# Nanobody designs against a DUF4142 domain-containing protein

Target, from Niabella ginsenosidivorans: MLGSCGLNQKKAVDYNNSLVKIQQEAGLTIVNAENQINTAITGGDSAKAGRLMRETANFVRNAQKKLDSVKYEGEDFGMKAALAETLAFMNQVYAKDYQQWLRLQFAANPNPADLQKAQALMAGDHEKGTDLDKKFLSAQEQFAKNHNIRLIRQNLLK

Starting nanobody, numbered sequentially: QVQLVESGGGLVQAGGSLRLSCAASGRTFRYNPMGWFRQAPGKEREFVAVVTWSGDFTDYAHSVKGRFTISRDNAKNTVYLQMNSLKPEDTAVYYCAVVNIGIFSYQPSYWGQGTQVTVSS

Structure prediction before any mutation:
């Protein structure tokens, strides 16, 4: 009875913390990768920028596998699904959208309309990333309230 | 090579307005996003505003939304920052930058020399 109630809250806390760990590691990896990619682009090293983007996509795919293995029996208010959506989006950006922009930016004679489309795609990706982050946080708040969990937050992405 | 030259800074009373300009020269910038960043004394440089080449996308730091407007004139290779309802907290050196848009951040790649904005109470 009391042990069952405490075990259920501990399972909820452990679940939340597992998802937060995945989210925070992915977020820190992205911030570090964007800094290194930007340095490579500024230095004219498109090959290094492309390699860093691929490495980031590989990391994100590994994070997706970790997320798939996290289980919870009960209502999670869409917390796992929101994080899964974010990781799928991150993989699409680093495996496809950012690579497309990179090729056009460093092409000898890029079609200006194609480059403008790639730039618009990256701007749209930025907006979507922000929206997905809000979606996870909203789901997490509902989960925490349902289980009387106090959330301690650090914005690692600034 | 790339050169960015800011102008339009100065001393202004709280509630006043300033318009900053950033002239870009060198290699083409007609397809890059451009932005403004600022650094107050004792603080790290922070994002203020960004605009894409087409102008279809703009974004602002929360602290300046509704007061500042970024724009660009691609024919003149110039980016502007219209700053209204200025507060003492807006006192900083303002930097123009060439920007790369990431998922979670705006990444400056080239900087101008900066222009001082001082807002007195």
């Amino acid at each position: 009875m009391l042990g069952s109630c405490g075990l259920n809250q501990k399972k909820a806390v452990d679940y939340n913390n597992s998802l937060v760990k995945i989210q925070q590691e992915a977020g820190l990896t992205i911030v570090n990768a964007e800094n290194q990619i930007n340095t490579a682009i500024t230095g004219g090293d498109s090959a290094k920028a492309g390699r860093l983007m691929r490495e980031t996509a590989n990391f994100v795919r590994n994070a997706q596998k970790k997320l798939d293995s996290v289980k919870y029996e009960g209502e999670d208010f869409g917390m796992k699904a929101a994080l899964a959506e974010t990781l799928a989006f991150m993989n699409q950006v680093y495996a496809k959208d950012y690579q497309q922009w990179l090729r056009l930016q460093f092409a000898a004679n890029p079609n200006p309309a194609d480059l403008q489309k790639a730039q618009a795609l990256m701007a749209g990706d930025h907006e979507k990333g922000t929206d997905l982050d809000k979606k996870f946080l909203s789901a997490q708040e509902q989960f925490a309230k349902n289980h009387n969990i106090r959330l301690i937050r650090q914005n690692l992405l600034k | 090579q790339v050169q960015l030259v800011e102008s339009g800074g100065g001393l202004v009373q709280a509630g006043g307005s300033l318009r900053l300009s950033c002239a870009a020269s060198g290699r083409t910038f007609r397809y890059n996003p451009m932005g403004w960043f600022r650094q107050a004394p004792g603080k790290e440089r922070e994002f203020v505003a960004v605009v894409t080449w087409s102008g279809d996308f703009t974004d602002y730091a929360h602290s300046v939304k509704g007061r500042f407007t970024i724009s660009r004139d691609n024919a003149k290779n110039t980016v502007y920052l219209q700053m209204n309802s200025l507060k003492p907290e807006d006192t900083a050196v303002y930097y123009c930058a060439v920007v790369n848009i990431g998922i979670f951040s705006y990444q400056p790649s080239y900087w101008g020399q900066g222009t001082q904005v001082t807002v007195s109470s």

All structures and binding outcomes here were predicted by computation, and none came from an assay.

## S54G

S54G seemed to leave predicted affinity intact. In CDR2, Ser54 had rested against the target's Gln116, which glycine only grazed, suggesting that this contact contributed little. The parent sequence was kept.

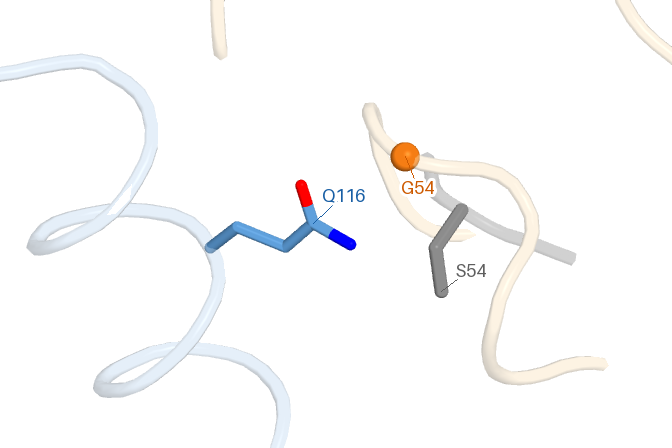
S54G beside Gln116, with the old side chain gray, the new one orange and target residues blue. The close-ups each come from a single predicted structure, whose polar contacts are dashed; the text goes by what most predictions agree on, which may be fewer bonds.

## P33R and S109D

In the model, P33R with S109D rendered the binder far less sticky toward the target. Pro33 in CDR1 had lain against the target's Gln119, and Ser109 in CDR3 against its Thr42. The design could not be placed reliably, so neither new charge could be singled out. Both edits were dropped.

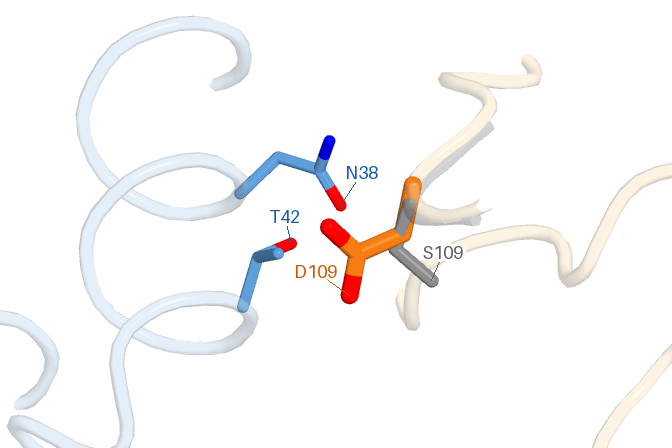
S109D laid onto the earlier pose, near the target's Asn38 and Thr42.

## T52D

T52D appeared inconsequential for predicted binding and was not retained. In CDR2, Thr52 had skimmed the target's Gln119, and aspartate skimmed Ala123 instead. Gains elsewhere, including a salt bridge from binder Asp59 to target Lys158, may have been offset by lost packing at binder Pro33, Ile103 and Ser109.

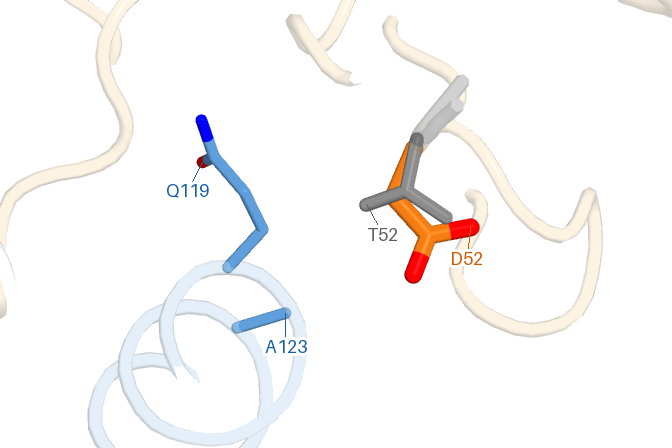
T52D with the target's Gln119 and Ala123.

## G102N

The modelled interface after G102N was plausibly less stable. Asparagine preserved this CDR3 glycine's backbone hydrogen bond to target His126 and added a hydrogen bond to Glu34. However, neighboring Ile103 lost its backbone bond to Glu34 and its packing against target Tyr94, so the added side chain may have displaced the loop. Gly102 stayed.

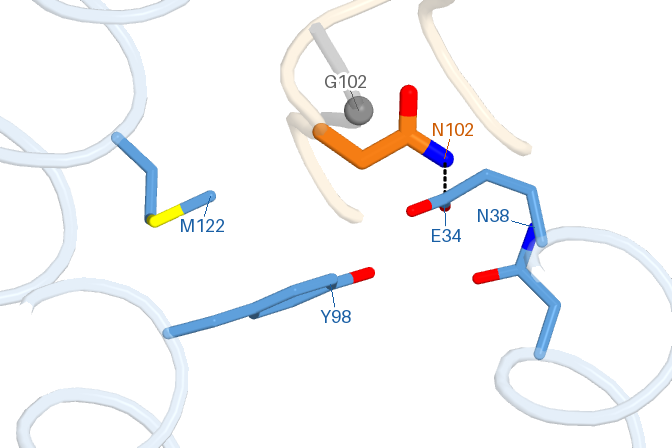
G102N among the target's Glu34, Asn38, Tyr98 and Met122.

## P33W and F104I

The design carrying P33W and F104I was predicted to engage the target far less strongly than the parent sequence. Pro33 had contacted target Gln119, while Phe104 in CDR3 had packed against target Ile30, Met90, Gly129 and Leu157. No dependable binding arrangement emerged, leaving the responsible edit unclear. Neither was kept.

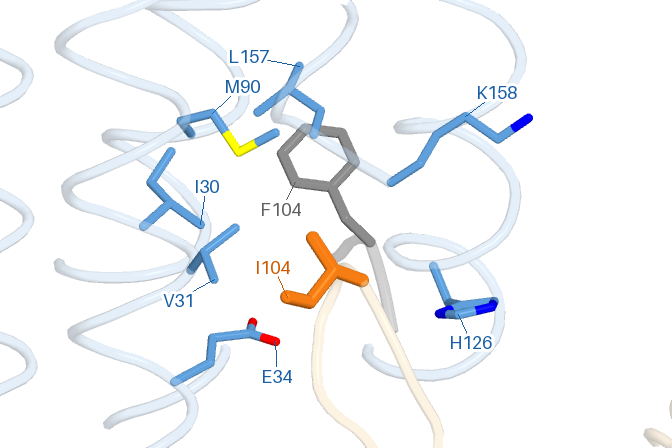
F104I near the target's Ile30, Met90 and Leu157.

## S105T

S105T seemed to enhance predicted affinity and entered the parent sequence. In CDR3, threonine retained serine's hydrogen bond to target Glu34, added a backbone bond to it and packed against Val31. Its extra methyl group probably supplied nonpolar contact without sacrificing the hydroxyl. Elsewhere, binder Asn32 gained a hydrogen bond to target Gln119, and binder Asn100 reached target Trp101.

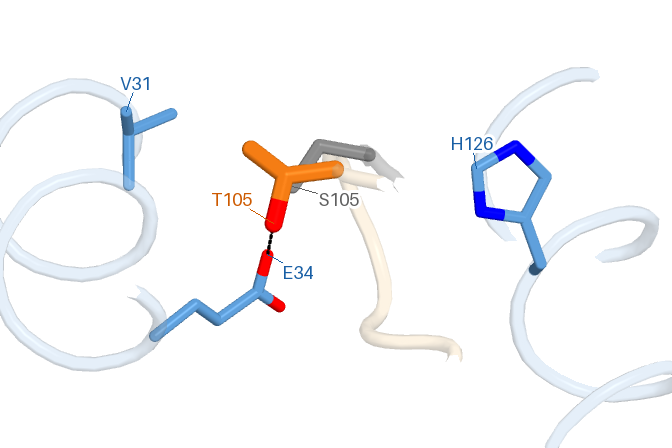
S105T with the target's Val31, Glu34 and His126.

## T52I and I103L

Together, T52I and I103L made the modelled binder stickier, and both were carried forward. Thr52 had hardly reached target Ala123, whereas isoleucine packed against Ala120. Leu103 kept isoleucine's backbone bonds to target Glu34 and His126 and its hydrophobic seat on Phe89, Met90, Val93 and Tyr94, while also reaching Asp125. Binder Asn32 lost its bond to Gln119. This design alone could not apportion the credit.

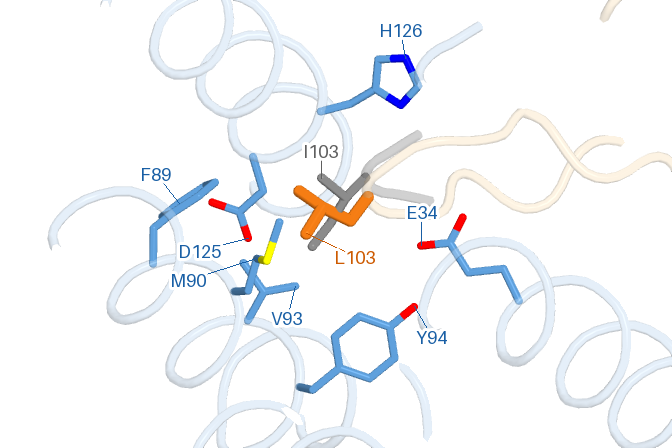
I103L beside the target's Phe89, Met90, Val93, Tyr94 and Asp125.

## L103I

The reversion L103I appeared unfavorable to predicted binding, so Leu103 stayed. Isoleucine held the same backbone bonds and hydrophobic partners but no longer touched target Asp125. Because Ile52 remained, this design isolated a benefit from leucine, whose branch lies farther from the backbone and probably suited the pocket better.

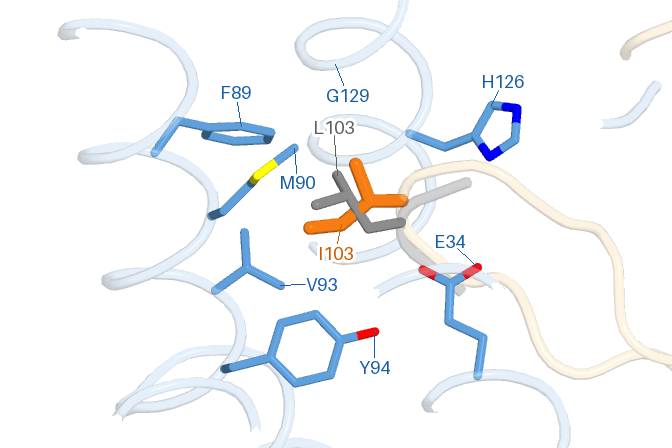
L103I beside the target's Phe89, Met90, Val93 and Tyr94.

## F104R

The computed interface after F104R was plausibly more stable, and the edit joined the parent sequence. Arginine gave up phenylalanine's packing on target Val31, Met90 and Leu157, but kept the Ile30 contact and a backbone bond to Glu34. It also formed a salt bridge with target Asp133, which likely outweighed the lost packing. Binder Asn32 regained its bond to Gln119.

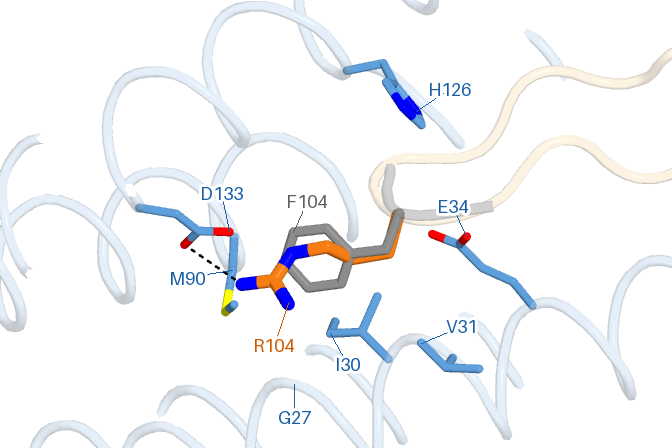
F104R with the target's Ile30, Glu34 and Asp133.

## R104K

The R104K design was predicted to bind about as strongly as the parent sequence, which kept arginine. Lysine preserved the salt bridge to target Asp133 and the contacts with Ile30 and Glu34, and also touched Gly27 and Val31. A positive charge on a long side chain apparently mattered more than the particular charged group.

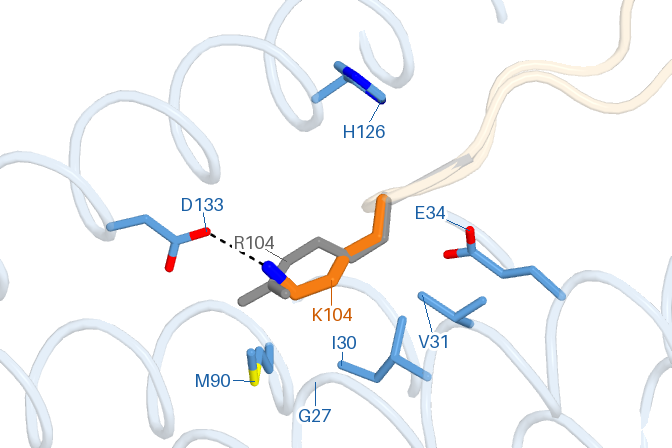
R104K with the target's Gly27, Ile30, Val31 and Asp133.

## P108N

P108N seemed to diminish predicted affinity sharply and was discarded. In CDR3, Pro108 had made a backbone hydrogen bond to target Asn38, but asparagine found no lasting contact. The binder shifted, and its Gln107 lost a hydrogen bond to target Asn35. Proline's ring may have held this stretch in a shape suited to the target helix.

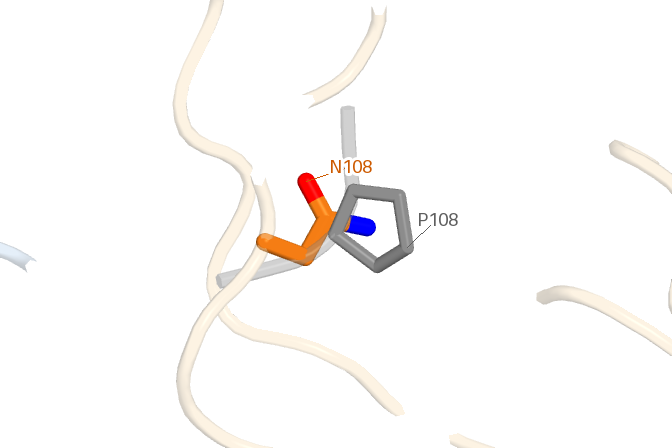
P108N, with the old binder laid onto the new pose and no target residue close enough to draw.

## T105N

T105N left the modelled binder much less sticky, so Thr105 stayed. Asparagine kept the backbone bond to target Glu34 but lost threonine's other hydrogen bond to it and the packing on Val31. Binder Leu103 also lost contact with target Val93 and Asp125, and new CDR2 contacts did not compensate. The larger amide was probably a poor substitute for a compact hydroxyl and methyl.

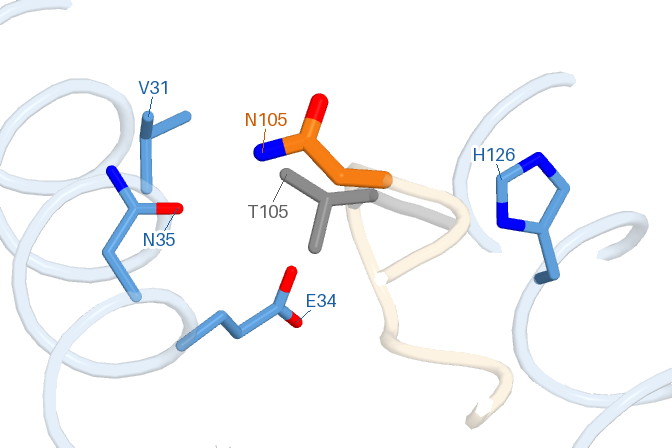
T105N near the target's Val31, Glu34 and Asn35.

## T58I

T58I appeared to make little difference to predicted binding and was not adopted. Neither threonine nor isoleucine made persistent target contact from this CDR2 position, so the added hydrophobicity presumably had nothing to act on.

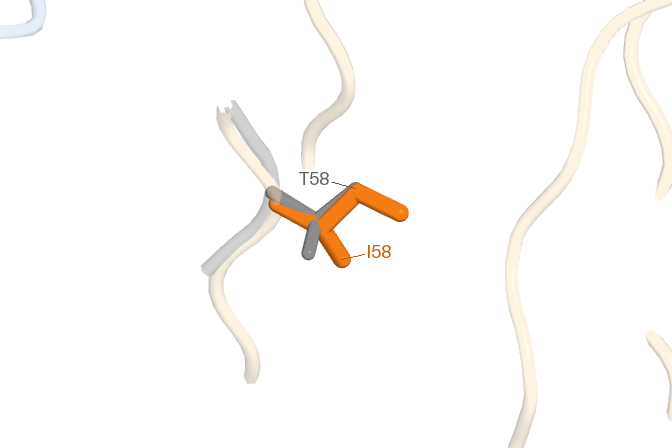
T58I, with no target residue close enough to draw.

## L103I and T105S

With L103I and T105S, the modelled interface was plausibly less stable, and neither reversion was kept. Ser105 still hydrogen-bonded to target Glu34 but lost the Val31 contact. Ile103 reached target Ile30 and this time retained Asp125, yet lost its backbone bond to His126. The Asp125 contact alone therefore did not seem to explain leucine's advantage, although the paired edits blurred the comparison.

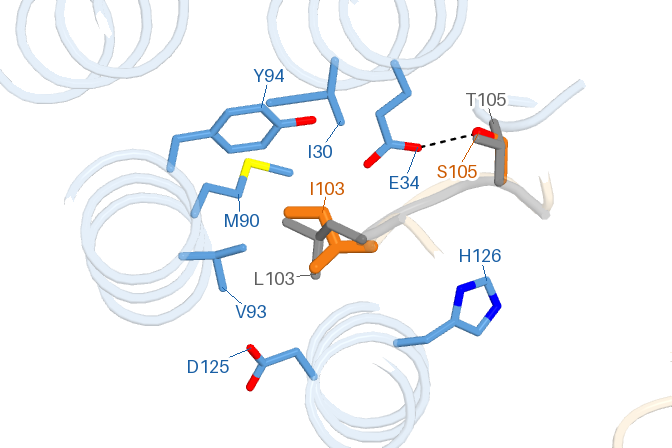
L103I and T105S near the target's Ile30, Glu34, Asp125 and His126.

## N100D

The N100D design was predicted to engage the target about as strongly as the parent sequence. In CDR3, aspartate kept asparagine's packing against target Trp101 but lost the hydrogen bond to Asn38, which apparently was dispensable. Asn100 was retained.

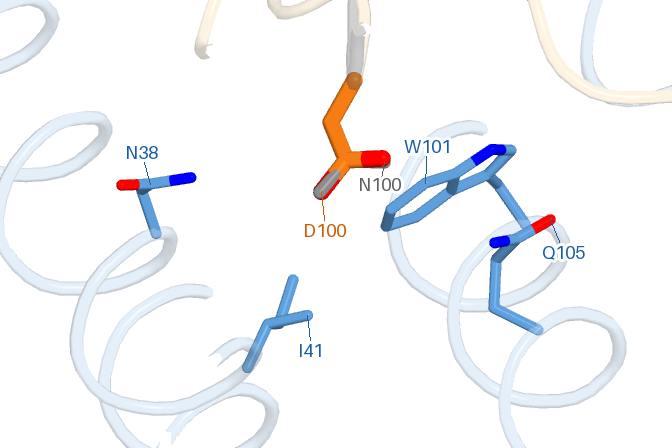
N100D with the target's Asn38 and Trp101.

## Final design

The best design carried T52I, I103L, F104R and S105T. It had a confidently modelled interface and far better predicted binding than the starting nanobody.

Final sequence: QVQLVESGGGLVQAGGSLRLSCAASGRTFRYNPMGWFRQAPGKEREFVAVVIWSGDFTDYAHSVKGRFTISRDNAKNTVYLQMNSLKPEDTAVYYCAVVNIGLRTYQPSYWGQGTQVTVSS

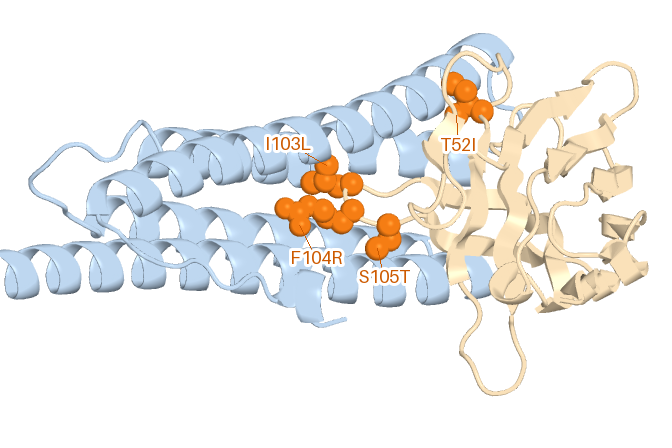
The final complex, with the target pale blue, the binder pale orange and side chains differing from the start as orange spheres.

## What the predictions favored

CDR3 carried most of the interface with this helical target, anchored by backbone bonds to target Glu34, Asn38 and His126. The predictions favored leucine at binder position 103 against the hydrophobic patch of Phe89, Met90, Val93 and Tyr94. They also favored arginine or lysine at 104 to pair with Asp133, and threonine at 105 to bond with Glu34 while covering Val31.

CDR1 and CDR2 added contacts around target Gln116 to Ala123. The tested edits at binder positions 54, 58 and 100 were tolerated, as was aspartate at 52, and the separate value of Ile52 remained unresolved.

The predictions favored keeping binder Gly102 and Pro108, and avoiding asparagine at 102, 105 and 108. Keeping Pro33 also looked prudent, although its replacements were only tested alongside other edits.